Variants of a nanobody against a Halieaceae thioredoxin

The starting design was a 118-residue nanobody (VHH), modelled against a surface made largely of loops on a putative thioredoxin from Halieaceae.

Target sequence: MSFKRHWLALLLLLLGFSVQAESVKEGQLAPALNLPLLGARADESMSLEALRGKVVYLDFWASWCGPCRLSFPQLEALRQELGPRGFEVLAVNVDEFEDDALAFLDAIPVTYPVVRDADADSPARYGILGMPTGLLLDREGVVKRVHQGYRRSDGEKLRKEIVQLLESTE

Starting design: EVQLVESGGGLVQPGGSLTLSCAASGFDFSIYFMAWYRQAPGKKRELVAGIDDSGRARYMDSVKGRFTISRDNAKNSVYLQMNSLRAEDTAVYYCAAIARSSVYRYYWGQGTLVTVSS

The predicted pose of the binder on its target:
Amino acid sequence: MSFKRHWLALLLLLLGFSVQAESVKEGQLAPALNLPLLGARADESMSLEALRGKVVYLDFWASWCGPCRLSFPQLEALRQELGPRGFEVLAVNVDEFEDDALAFLDAIPVTYPVVRDADADSPARYGILGMPTGLLLDREGVVKRVHQGYRRSDGEKLRKEIVQLLESTE
Amino acid sequence: EVQLVESGGGLVQPGGSLTLSCAASGFDFSIYFMAWYRQAPGKKRELVAGIDDSGRARYMDSVKGRFTISRDNAKNSVYLQMNSLRAEDTAVYYCAAIARSSVYRYYWGQGTLVTVSS
Repeated sequence: MSFKRHWLALLLLLLGFSVQAESVKEGQLAPALNLPLLGARADESMSLEALRGKVVYLDFWASWCGPCRLSFPQLEALRQELGPRGFEVLAVNVDEFEDDALAFLDAIPVTYPVVRDADADSPARYGILGMPTGLLLDREGVVKRVHQGYRRSDGEKLRKEIVQLLESTE
Repeated sequence: EVQLVESGGGLVQPGGSLTLSCAASGFDFSIYFMAWYRQAPGKKRELVAGIDDSGRARYMDSVKGRFTISRDNAKNSVYLQMNSLRAEDTAVYYCAAIARSSVYRYYWGQGTLVTVSS
């Protein structure tokens, strides 16, 4: 009896050493996320569950992220064009200081929801290694594409991917 | 191997001062954002102060005017000067190094205890 419990404790310790954080992959349901809105509306929150039924681009970003200055205007344009068809952007801010994120948005205003992860916990849960990283989710919240980084030409590619999901039943 | 080693914690009376130090090794210190966090018993860890690679310092409102963060890139060290200490400053203080470039990651020290009590 006691020796079996000793072996089970050793096995749990060994299993613990093998567990590593992994990036969220295509075909997986995106991990749950529910975070306060950035800035003056921080007593309100937004969740991925609230966005079910829409195609969602989940964008992890920070003010110190150079390519984020390229992605935001293009994401805003896509949201304006494709929003009436059921597309939304949810941007997750990971800046250490909120003022830096607010200054970024003053310079590059957007109309899509921006939430703040003050604890910077969500990048680990999603396995985010660099900024920006975008996850394109179908209407059921399943990850269909993972976009690492952002270049000026990526907007056209992303647009085609969003349209395909908007027109698909899967 | 990335290492962050905090020192300078201790017991101090309200209104007193302490200087915390964090010695860093195993990475290019000069390009990292450095920060101090603290965790009081039963509370979540919270940001206190941060300093970027150019030496620009930022503070949370609760410590503004009382605490000063600084860095010495030649010594791979970051410091937190804490003045006018209050009982609510009692916490374990953690040094953090934040990789912001090609790989986003936090590195943490083991912490140093600061107790403010009469």

All structures and effects on binding described here were computed, not measured. Numbering runs sequentially along each chain and follows no antibody scheme.

The nanobody used both its binding loops and its framework. F33 in CDR1 and framework L47 lay against target E96 and F97. Framework R58 and M60 also met F97, and R58 formed salt bridges with target D99 and D100, while framework K44 paired with target D119. In CDR3, R100 rested on target W64 and paired with E96, and Y106 hydrogen-bonded to target E96 and touched A120. Binder Y104 sat among target W64, V94, P123 and M131, its backbone hydrogen-bonded to that of target L129. Each variant was built from and compared with the best design so far, called the reference.

R58→H, in the framework, was predicted to weaken binding greatly. The arginine had lain against target F97 while pairing with D99 and D100, and the histidine variant could not be placed reliably on the target. Histidine is shorter and mostly neutral, so it probably could not replace those salt bridges.

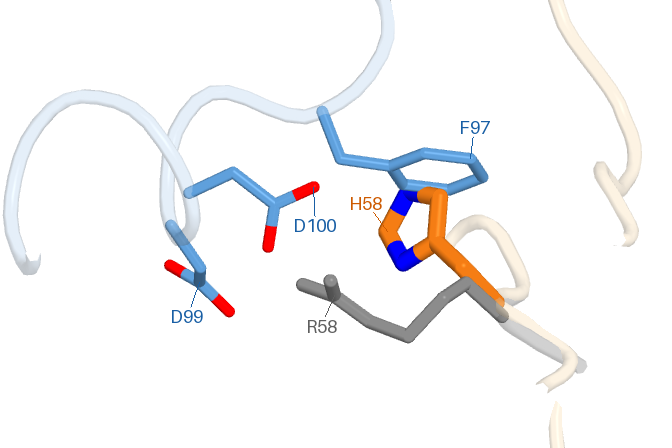
R58→H laid onto the earlier design's pose, with the old side chain in gray, the new one in orange and target F97, D99 and D100 in blue. Throughout, dashed lines are the polar contacts of just the one model drawn; only those that persist from model to model count as bonds in the text.

Y104→F, in CDR3, made predicted binding about the same. Phenylalanine kept the contacts with target W64, P123 and M131 and the backbone bond to L129, exchanging V94 for G130. The tyrosine hydroxyl therefore seemed dispensable, but without a gain the reference kept Y104.

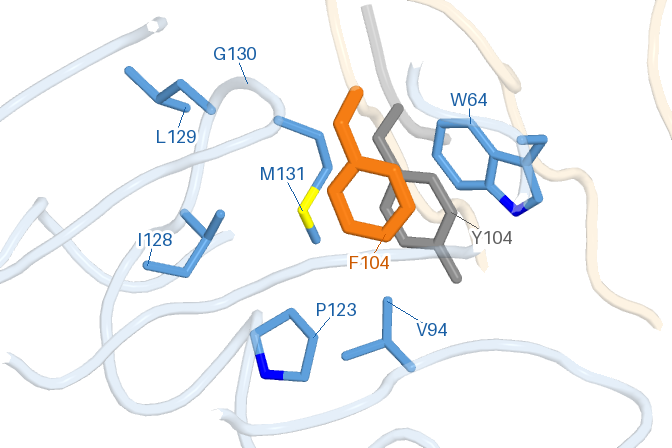
Y104→F among target W64, V94, P123, L129, G130 and M131.

The Y104→I variant's modelled grip was looser than the reference's. Isoleucine still touched target P123 and M131 but lost W64, V94 and the backbone bond to L129, and binder Y106 lost its hydrogen bond to target E96. Read alongside the phenylalanine result, this suggested that the site suited a broad aromatic ring better than a smaller, branched hydrophobic group.

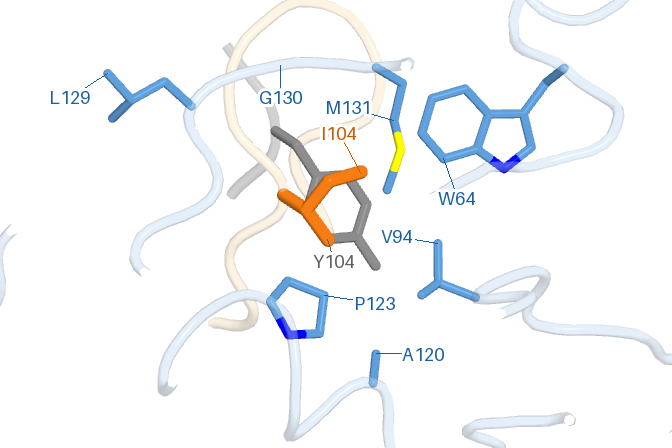
Y104→I among target W64, V94, P123, L129 and M131.

Computed affinity fell sharply following R100→F in CDR3. Arginine had supplied both packing against target W64 and a salt bridge to E96, and no dependable binding pose emerged with phenylalanine. A ring might suit the tryptophan, but it offers no charge to the glutamate, a likely reason for the loss.

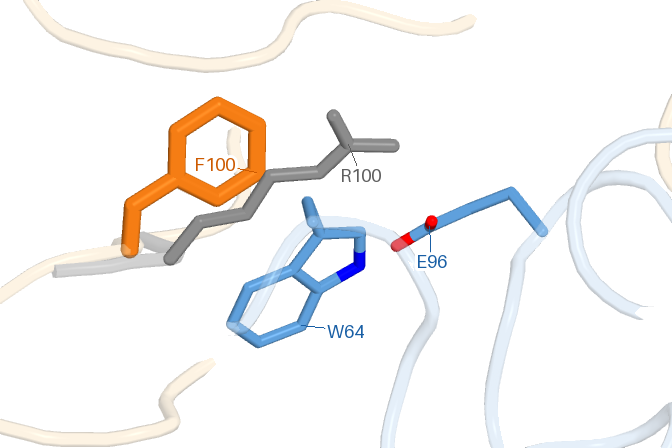
R100→F beside target W64 and E96.

F33→L, in CDR1, left predicted binding essentially unchanged and was not kept. Leucine stayed against target E96 but no longer reached F97, so the phenylalanine's contact with that ring apparently contributed little.

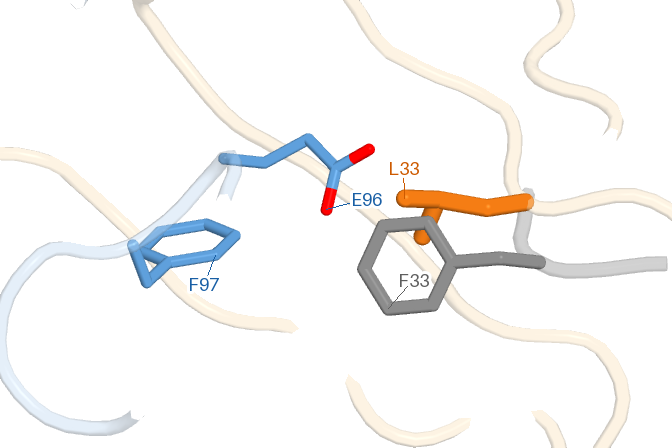
F33→L beside target E96 and F97.

By the prediction, S102→V in CDR3 made little difference to binding, and serine stayed. Both side chains only grazed target L129 and G130, which presumably left valine's extra hydrophobic surface with little to bury itself against.

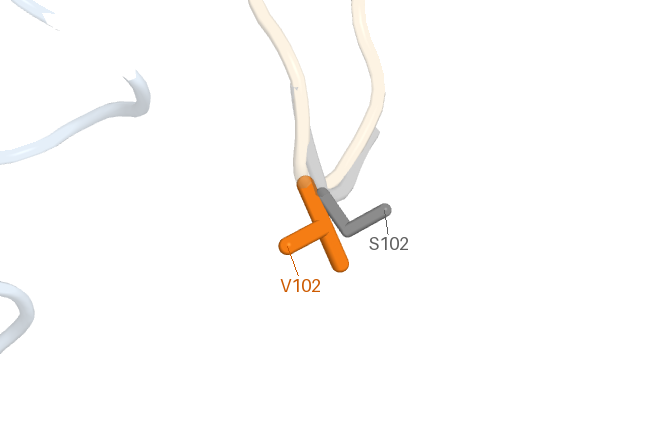
S102→V, with no target residue near enough to be drawn.

The I98→L variant's predicted hold on the target was far looser. This CDR3 isoleucine had only brushed target E96, yet its isomer left the nanobody without a trustworthy pose. The contacts did not explain so large an effect.

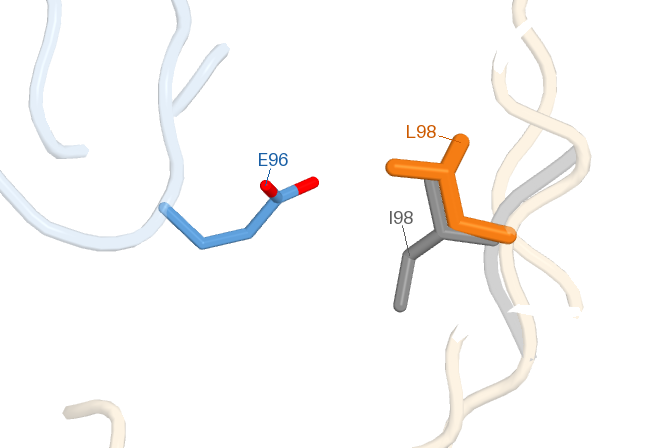
I98→L laid onto the earlier design's pose, beside target E96.

Modelled affinity also dropped steeply following I98→Y. Again a marginal contact with target E96 gave way to an uncertain placement. Since both an equal-sized and a larger side chain fared badly, isoleucine's branching near the backbone may have helped shape the base of CDR3.

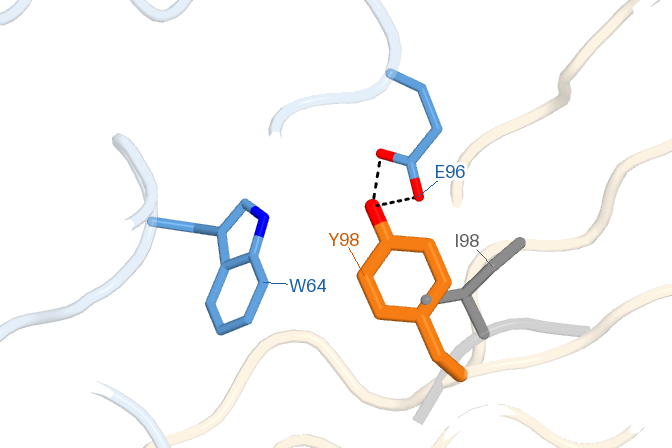
I98→Y with target W64 and E96.

R58→F greatly weakened computed binding. Phenylalanine could in principle lie against target F97 as the framework arginine had, but it could not pair with D99 or D100, and no convincing complex resulted. As with histidine, a ring appeared to be a poor substitute for a long, charged side chain.

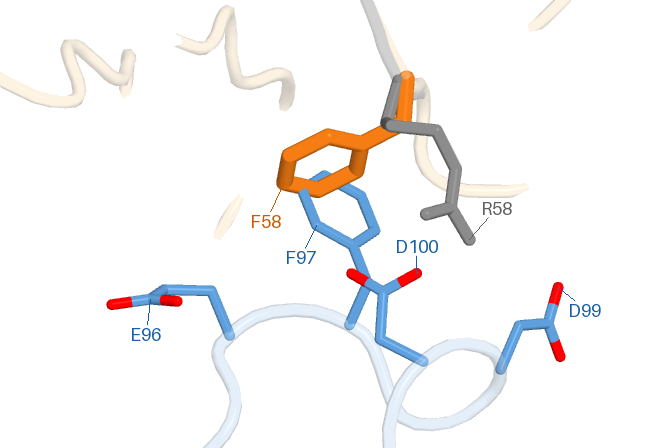
R58→F laid onto the earlier design's pose, near target E96, F97, D99 and D100.

R100→V was expected to make binding much weaker. Valine has neither the length that arginine laid against target W64 nor the charge it offered E96, and the variant's position on the target was unresolved. Hydrophobic replacements both large and small had now fared poorly here, and the starting design remained the reference.

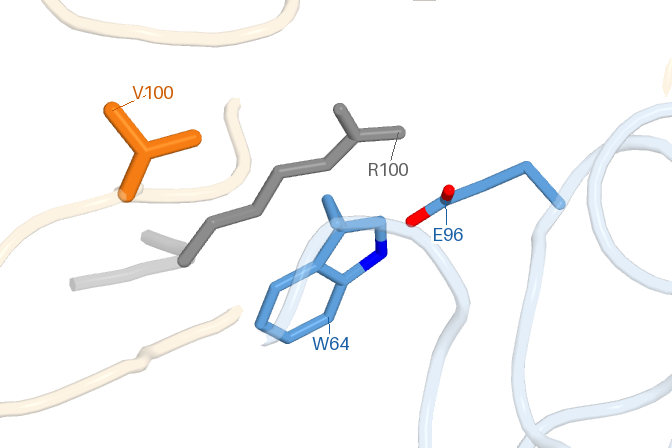
R100→V laid onto the earlier design's pose, beside target W64 and E96.

The R100→K variant's predicted grip was tighter, and it became the reference. Lysine preserved the packing against target W64 and the salt bridge with E96, supporting the idea that this position needed a long, positive side chain. Elsewhere, binder R45 gained a hydrogen bond to the backbone of target D119, and binder F33 lost touch with target F97. Lysine may have let the nanobody settle a little differently, though its own contacts did not explain its advantage.

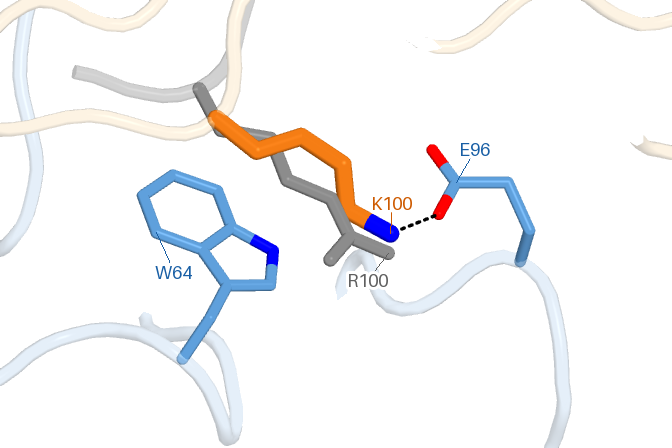
R100→K beside target W64 and E96.

Computed affinity increased following Y106→R in CDR3, and the edit was carried forward with K100. In the reference, Y106 no longer had a consistent contact with the target, whereas arginine formed a salt bridge with target E96 and lay against A120. Binder R45 traded its bond to the backbone of target D119 for a salt bridge with that residue, and binder Y104 lost a contact it had by then made with target G130. Added positive charge plausibly suited this acidic patch.

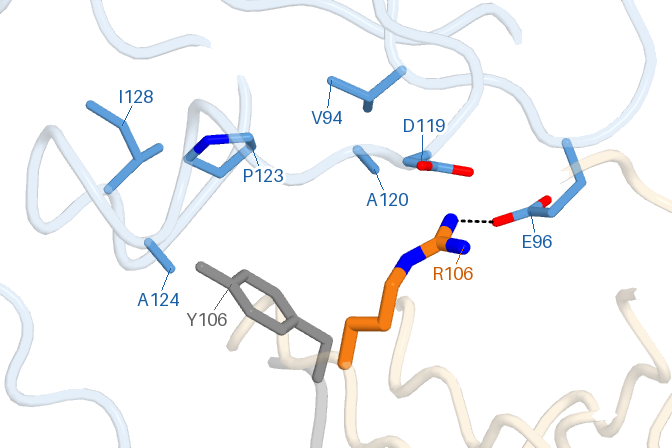
Y106→R near target V94, E96, D119 and A120.

A99→R, also in CDR3, strengthened predicted binding and joined K100 and R106 in the reference. Neither alanine nor arginine touched the target consistently, and the changes appeared elsewhere. Binder S102 gained a backbone-to-backbone hydrogen bond with target M131, binder Y104 regained target G130 while losing V94, and binder R45 lost its salt bridge to target D119. The benefit may have been indirect, through the shape of the loop or longer-range attraction to an acidic surface.

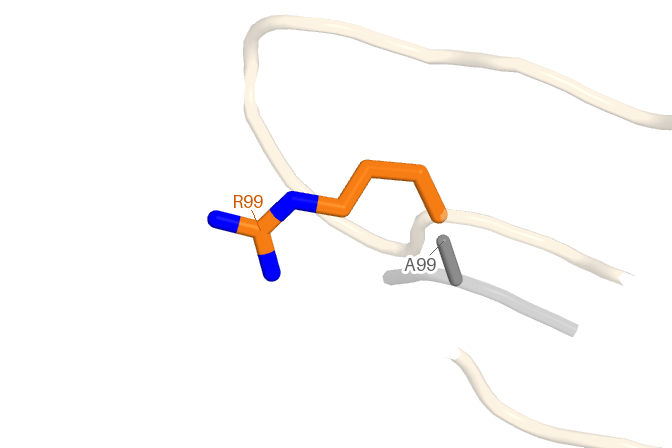
A99→R, with no target residue near enough to be drawn.

According to the prediction, R106→D made binding far weaker, so arginine stayed. It had paired with target E96 and touched A120, while the aspartate variant had no reliable pose. Reversing the charge probably replaced attraction to E96 with repulsion.

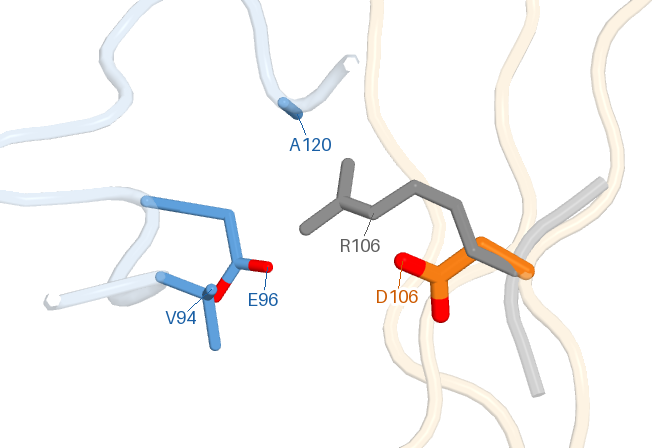
R106→D laid onto the earlier design's pose, near target V94, E96 and A120.

The R58→Q variant's modelled grip was much looser, and the reference stood. Glutamine still lay against target F97, but the salt bridge to D100 was gone, and binder M60 lost its own contact with F97. Histidine, phenylalanine and glutamine all lacked arginine's firm positive charge and full reach, the simplest explanation for their shared outcome.

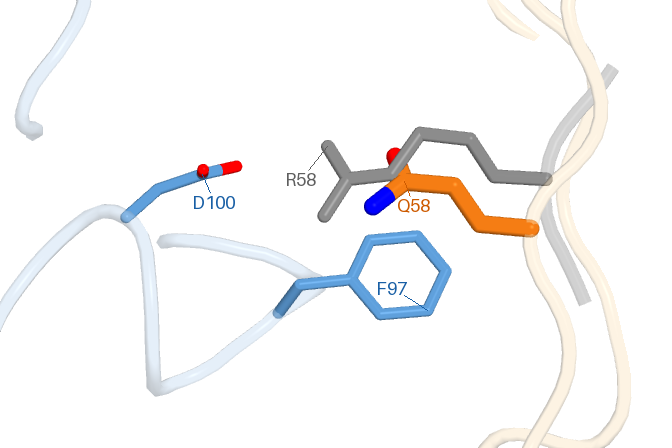
R58→Q beside target F97 and D100.

The best design overall carried A99→R/R100→K/Y106→R. It was predicted to bind far better than the starting design, with a confidently modelled interface.

Final design: EVQLVESGGGLVQPGGSLTLSCAASGFDFSIYFMAWYRQAPGKKRELVAGIDDSGRARYMDSVKGRFTISRDNAKNSVYLQMNSLRAEDTAVYYCAAIRKSSVYRRYWGQGTLVTVSS

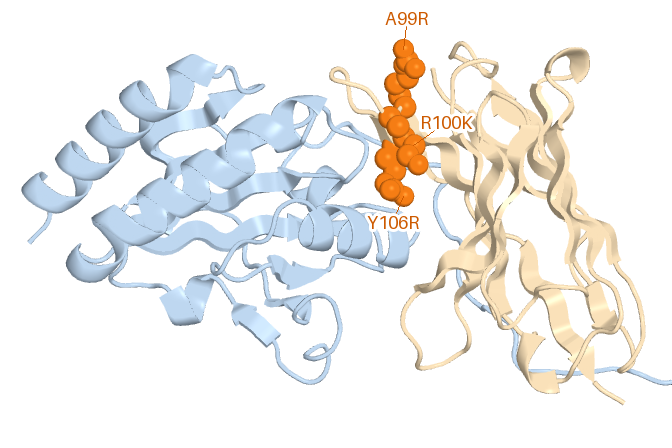
The whole final complex, with the target in pale blue, the binder in pale orange and the side chains of A99→R/R100→K/Y106→R as orange spheres.

Against this target, the predictions favored long, positive side chains facing the acidic residues. Binder R58 paired with target D100, and binder K100 and R106 converged on target E96, with lysine preferred to arginine at position 100. Each also packed against a neighbor on the target: F97, W64 and A120, respectively. Binder L47 and M60 added packing around target F97, while position 33 accepted phenylalanine or leucine.

The predictions also favored an aromatic ring at binder position 104, set among target W64, P123, I128, G130 and M131. Nearby, CDR3 hydrogen-bonded to the target's backbone, through binder S102 to M131 and through binder Y104 and R105 to L129. Isoleucine at 98 and arginine at 99 were preferred despite little or no direct contact. The binder edits to avoid were removing the charge at 58 or 100, placing an acid at 106, swapping the ring at 104 for isoleucine, and replacing I98, even with leucine.